# Recognizing a helical surface on a PduM family protein

A protein surface that mixes hydrocarbon with charge poses a double problem: a partner must cover the nonpolar groups without cutting the charged ones off from water uncompensated. The site on this target, a PduM family microcompartment protein from Companilactobacillus, was such a surface, mostly helical, with aliphatic and aromatic side chains among acidic and basic ones.

Target sequence: MINDQEKLIDAVMKVIETRSHNTFKVESTGKVPDAEVFLVNKKTIISSLDLSFVRDLNDFNLKNPWVDWIQKGLSYDAEFEMKLGFSNLQLLPWNLLVRTPFTFYSKDDKLVSAIQRSAITRNDVMFLEPGSYLLKGQHQLITDYAKEELYTRKIETVERIEENVHGNCGW

Starting minibinder, 85 residues: MRKLSKKKLKEVKKALREVAKMASSFVTVKDVENLKAFYKYAKEVEKVFGQVVKNHSEDEELKSLFESIESYVKIIKDLIKKYSQ

Folding the sequences together gives this model.
């Protein structure tokens, strides 16, 4: 009786403690999982995101059941990593990279970052992950010293294409 | 039930802080199914750790953490009733 209660305490404690190290992995092309996964997994990796998923997420469109599920996960304090299923990084919405807690990886598994400053300096670049992508806004400047640091750290700059709701943004 | 070691008690407090953080987020949730799923989980936490808290009545931090969880769980129960109409 007492030994069984202590085992139950230890089992529940173990589940709670291990949550912080557990990761749930799912394909965005599959069925939306139950929200109970967030009780036992601190981190969730969603893979193969297409452009429509990314746009729905950027718009917080809860009619998309994936976006609704992600919103539920935030109530559980879940951390999200998003792996893109497309290569055209210039199409990523700016606000997803700079205003959300989500982490984005390219199709080739490189971190995609953005820096919310009008001019990107060498100091800004020094804290980026080497070998990653830097998404650059069309009106954003990169100093000559920052360009040198980007080259040294093998960080590829991708200029974002500003999306026009009813027309082509330009290249 | 016997008292836990100082090391185990520290682990319990860390776990209860995580549960309390989630519970505090749920007091603003309006989705009944989501509230019910968390409520079931949180009630199990209360059940399992209630006796631990009683056996460590001198630990004010543990007591405060557990009372916060109880308070949030009660609010969540009321929200489930409110939104299940």
């Amino acid at each position: 009786m007492i030994n069984d209660q202590e085992k139950l305490i230890d089992a529940v404690m173990k589940v709670i403690e291990t949550r912080s190290h557990n990761t749930f992995k799912v394909e965005s092309t599959g069925k939306v999982p139950d929200a109970e996964v967030f009780l036992v997994n601190k981190k969730t990796i969603i893979s193969s995101l297409d452009l429509s998923f990314v746009r729905d997420l950027n718009d917080f469109n809860l009619k998309n059941p994936w976006v609704d599920w992600i919103q539920k996960g935030l109530s559980y304090d879940a951390e999200f990593e998003m792996k893109l299923g497309f290569s055209n990084l210039q199409l990523l919405p700016w606000n997803l990279l700079v205003r959300t807690p989500f982490t984005f990886y390219s199709k080739d598994d490189k971190l995609v970052s953005a820096i919310q400053r009008s001019a990107i300096t060498r100091n800004d670049v020094m804290f980026l992950e080497p070998g990653s992508y830097l998404l650059k806004g069309q009106h954003q400047l990169i100093t000559d010293y920052a360009k040198e640091e980007l080259y040294t750290r093998k960080i590829e700059t991708v200029e974002r294409i500003e999306e026009n709701v009813h027309g082509n943004c330009g290249w | 039930m016997r008292k836990l070691s100082k090391k185990k008690l520290k682990e319990v407090k860390k776990a209860l802080r995580e549960v309390a953080k989630m519970a505090s987020s749920f007091v603003t949730v309006k989705d009944v199914e989501n509230l019910k799923a968390f409520y079931k989980y949180a009630k199990e936490v209360e059940k399992v750790f209630g006796q631990v808290v009683k056996n460590h009545s001198e630990d004010e931090e543990l007591k405060s953490l557990f009372e916060s969880i109880e308070s949030y769980v009660k609010i969540i129960k009321d929200l489930i009733k409110k939104y299940s109409q």

All structures and binding outcomes described here were estimated by computation, and none was measured. Each trial made one substitution in the incumbent, the best design up to that point, and was compared with it.

## The binder's terminus and helices

Trial 1 made M1Y at the binder's N-terminus. The starting design could not be placed reliably on the target, so M1 had no assignable contacts. Predicted binding was on a par with the incumbent's, and methionine stayed. The tyrosine rested against target I2, a contact that apparently added little.

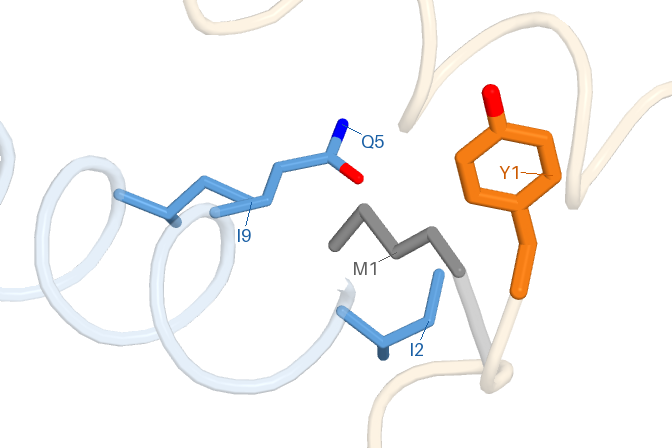
M1Y with target I2, Q5 and I9, showing the old side chain in gray, the new one in orange and target residues in blue. The close-ups each come from a single predicted structure, whose polar contacts are dashed; only those that persist from model to model count as bonds in the text.

Trial 2 put N34P in the binder's second helix, where the asparagine's partners were likewise undefined. The substitution was a setback for modelled binding and was dropped. The variant's placement remained uncertain, so contacts offered no explanation, although proline, which lacks a backbone amide hydrogen, may have disturbed the helix.

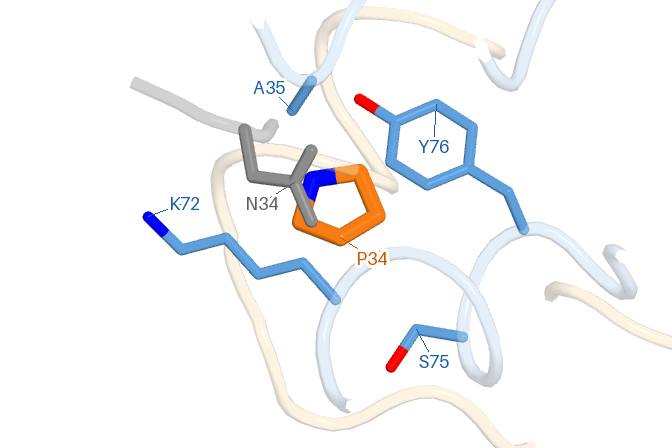
N34P with target A35, K72, S75 and Y76.

Trial 3, F26D, replaced an aromatic residue of the first helix, also without established contacts. Predicted affinity went down, and phenylalanine was retained. Again no dependable arrangement emerged. Exchanging a nonpolar ring for a strongly hydrated carboxylate plausibly made this surface harder to bury.

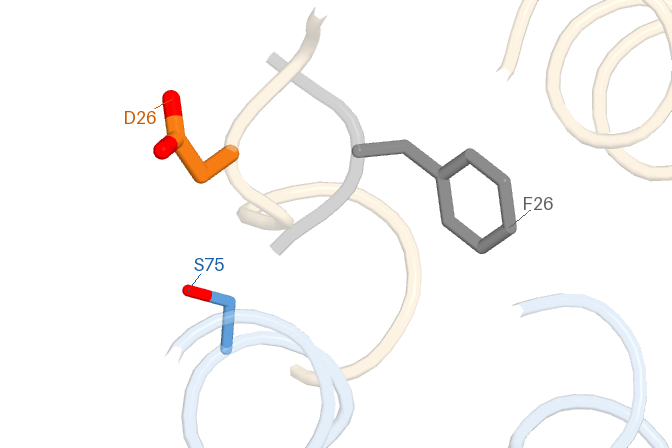
F26D with target S75, the old binder laid onto the new pose.

Trial 4, E11R, reversed a charge in the first helix, where the glutamate had no identifiable partner. Computed binding was far stronger, and the variant became the incumbent. R11 lay against target M13 and formed a salt bridge with target E17. Arginine probably suited both neighbours, offering methylene groups to the methionine and a positive tip to a carboxylate that glutamate would have repelled.

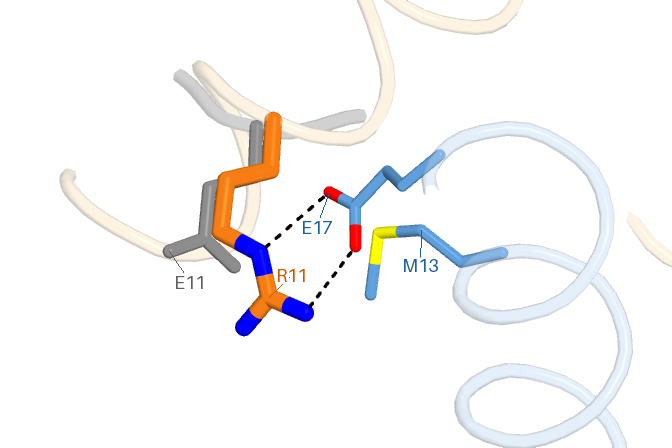
E11R with target M13 and E17.

## The surface around target Y76

Trial 5 made M22Y in the first helix, where methionine had packed against target Y76. The predicted result was a large loss relative to the incumbent, and M22 stayed. The binder could no longer be positioned with confidence. A rigid, bulky ring may have fitted poorly in a space to which flexible methionine could adapt.

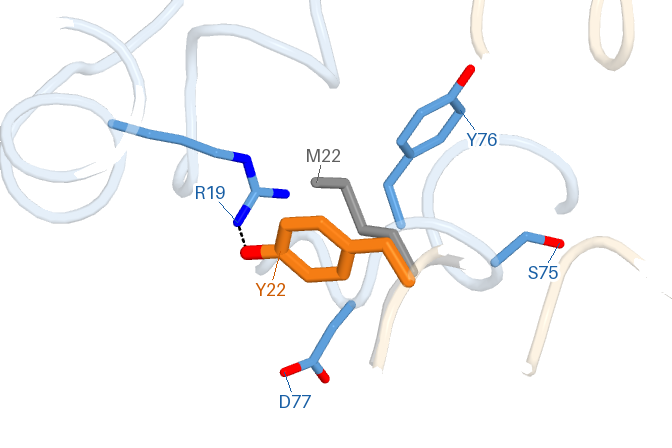
M22Y with target R19, S75, Y76 and D77.

Trial 6, D31N, neutralized a binder loop residue that had formed a salt bridge with target K72. The change set modelled binding back and was not kept. N31 only grazed the lysine. Because aspartate and asparagine are nearly the same shape, the charge was the likely source of the difference.

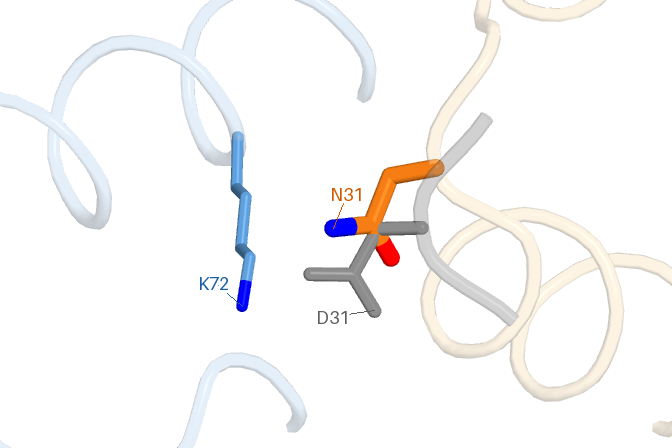
D31N with target K72.

Trial 7, S25N, enlarged a first-helix residue that had sat against target S75. Predicted affinity rose, and the substitution joined E11R in the incumbent. N25 kept that packing and hydrogen-bonded to the backbone of target L74 and S75. The longer amide presumably reached main-chain groups that the serine hydroxyl could not.

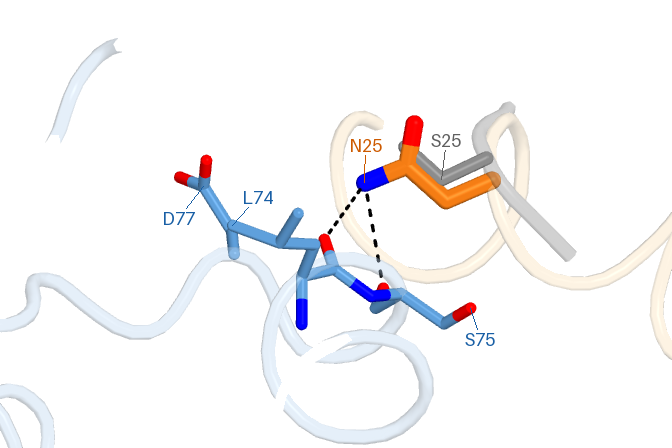
S25N with target L74, S75 and D77.

Trial 8 made A37L in the second helix, where alanine had only brushed target L39 and Y76. Computed binding was stronger, and this substitution too was carried forward. L37 nestled against target A35, E36 and L39, while binder N34 gained contact with target Y76. Leucine probably filled space that a methyl group had left open.

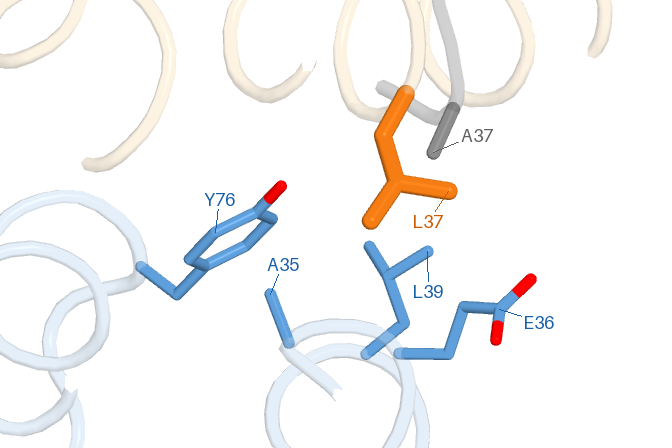
A37L with target A35, E36, L39 and Y76.

## Along the binder's first helix

Trial 9, R11M, replaced the arginine that had touched target M13 and paired with target E17. Predicted binding showed a loss against the incumbent, which stood. Binder M11 still packed against target M13, but the salt bridge was gone, as was a hydrogen bond from binder E18 to target S20. Nonpolar contact alone seemed unable to replace these polar interactions.

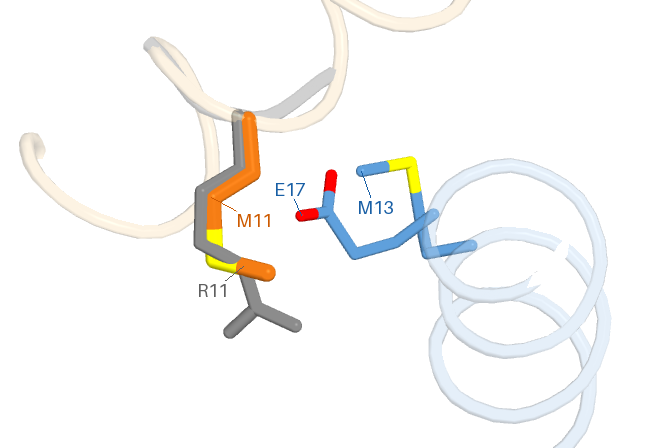
R11M with target M13 and E17.

Trial 10, M22D, put a carboxylate where methionine had met target Y76. It was a severe setback for modelled binding and was rejected. D22 formed a salt bridge with target R19 but lay near the like charge of target D77. Binder V19 gained contact with target I16, whereas binder E18 lost its hydrogen bond to target S20 and binder N25 its packing on target S75. Repulsion and lost packing probably outweighed the new ion pair.

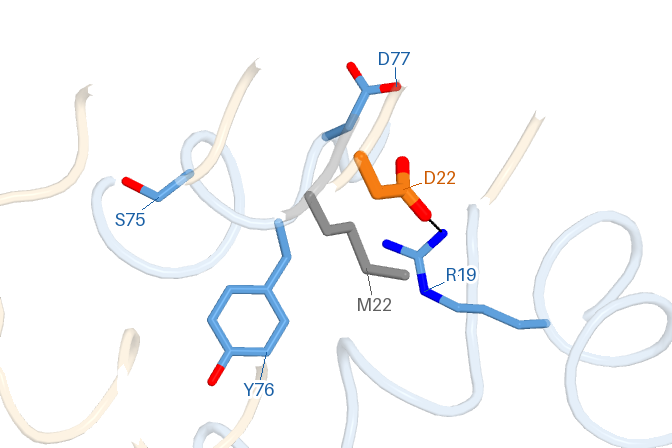
M22D with target R19, S75, Y76 and D77.

## The target's N-terminal helix

Trial 11 made Q51I in the binder's second helix, where glutamine had leaned on target Q5. Predicted affinity stayed about the same, leaving the incumbent in place. Isoleucine touched the same residue, which suggested that the binder's amide supplied nothing essential there.

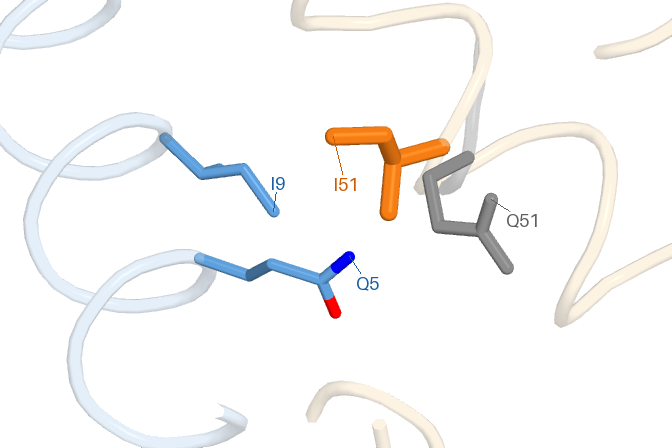
Q51I with target Q5 and I9.

Trial 12, Q51E, gave that same neighbour of target Q5 a negative charge. Computed binding was essentially unchanged, and glutamine stayed. E51 scarcely reached the target residue. Since loosening the contact had no evident cost, the position was probably peripheral.

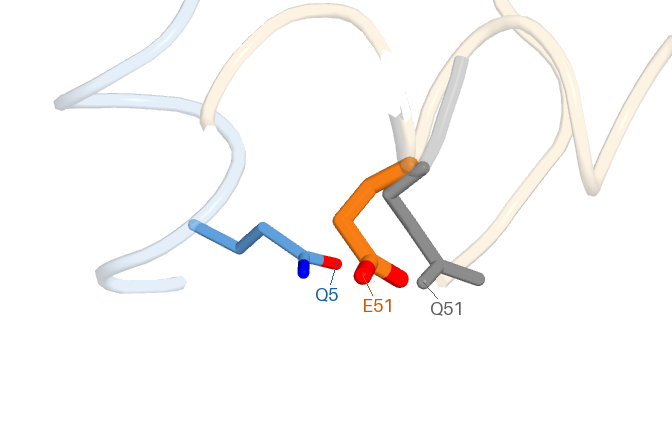
Q51E with target Q5.

Trial 13, R11Y, set an aromatic ring in place of the arginine that spanned target M13 and E17. The result was a loss of predicted binding, and arginine was retained. Y11 made only glancing contact with target M13 and no salt bridge, and binder E18 again lost its hydrogen bond to target S20. Tyrosine seemed to lack both the charge and the flexible reach that suited this position.

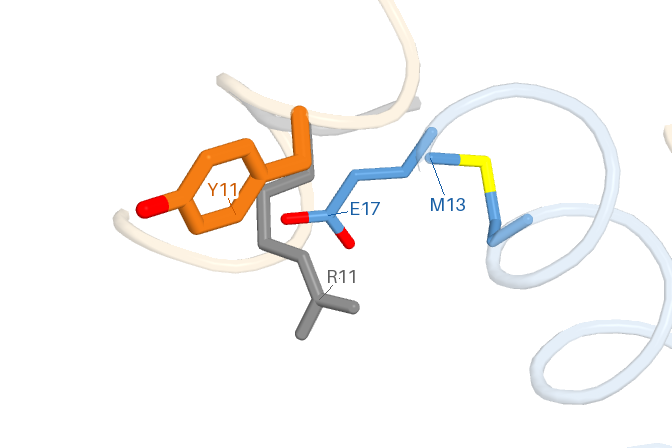
R11Y with target M13 and E17.

Trial 14 made F49D in the second helix, where the ring had covered target I9, V12 and M13. The substitution greatly impaired modelled binding and was discarded. D49 held no persistent target contact. Binder M1 lost its packing against target Q5, and binder K8 and R11 lost theirs against target M13, although binder V19 now met target I16. The phenylalanine appeared to be a hydrophobic anchor that also helped seat the first helix.

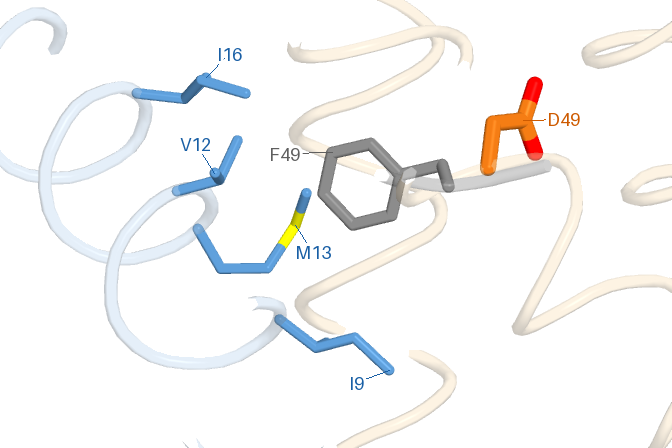
F49D with target I9, V12, M13 and I16.

Trial 15, A15V, added bulk to a first-helix alanine that had rested on target I16. Predicted affinity held roughly level, and alanine stayed. V15 touched target E17 as well as I16. The added contact may have been too marginal to matter, or was offset by valine's lower preference for helices.

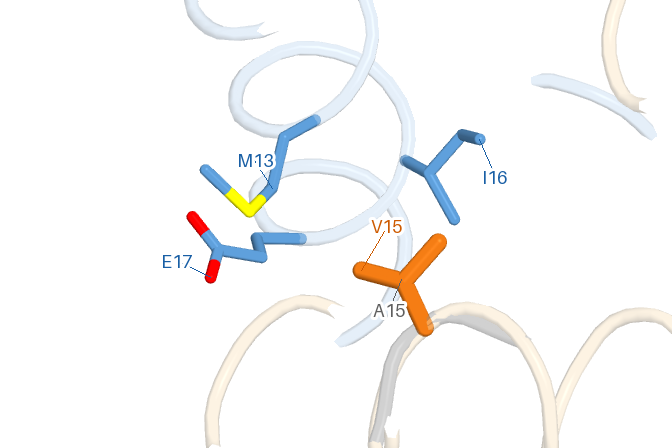
A15V with target M13, I16 and E17.

## The interface as a whole

The best design of the series was E11R/S25N/A37L. It ranked far above the start in predicted binding, and its interface was modelled with confidence.

Final sequence: MRKLSKKKLKRVKKALREVAKMASNFVTVKDVENLKLFYKYAKEVEKVFGQVVKNHSEDEELKSLFESIESYVKIIKDLIKKYSQ

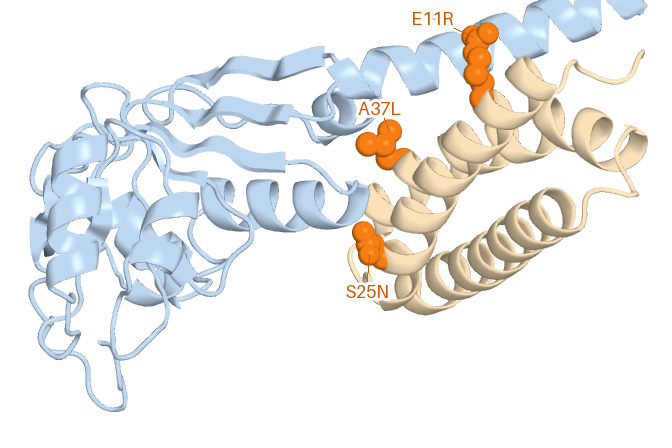
The whole final complex, with the target in pale blue, the binder in pale orange and the side chains of E11R/S25N/A37L as orange spheres.

Along the target's N-terminal helix, the predictions favored nonpolar cover bordered by complementary charge: a large hydrophobic side chain at binder position 49, over target I9, V12 and M13, and a long cation at position 11, reaching across target M13 to E17.

Around target Y76, they favored flexible, nonpolar methionine at binder position 22, an amide at 25 to engage the target backbone, a carboxylate at 31 for target K72, and leucine at 37 against target A35, E36 and L39. Binder F26 and N34 also touched target Y76 in the final model, although their substitutions were tested only in the poorly placed starting design.

Binder positions 1, 15 and 51 tolerated the substitutions tried. The predictions disfavored aspartate at 22, 26 or 49, tyrosine at 22, proline at 34, and removal of the matching charge at 11 or 31. They gave no automatic reward for an added contact, even a salt bridge, when it cost packing and brought like charges together.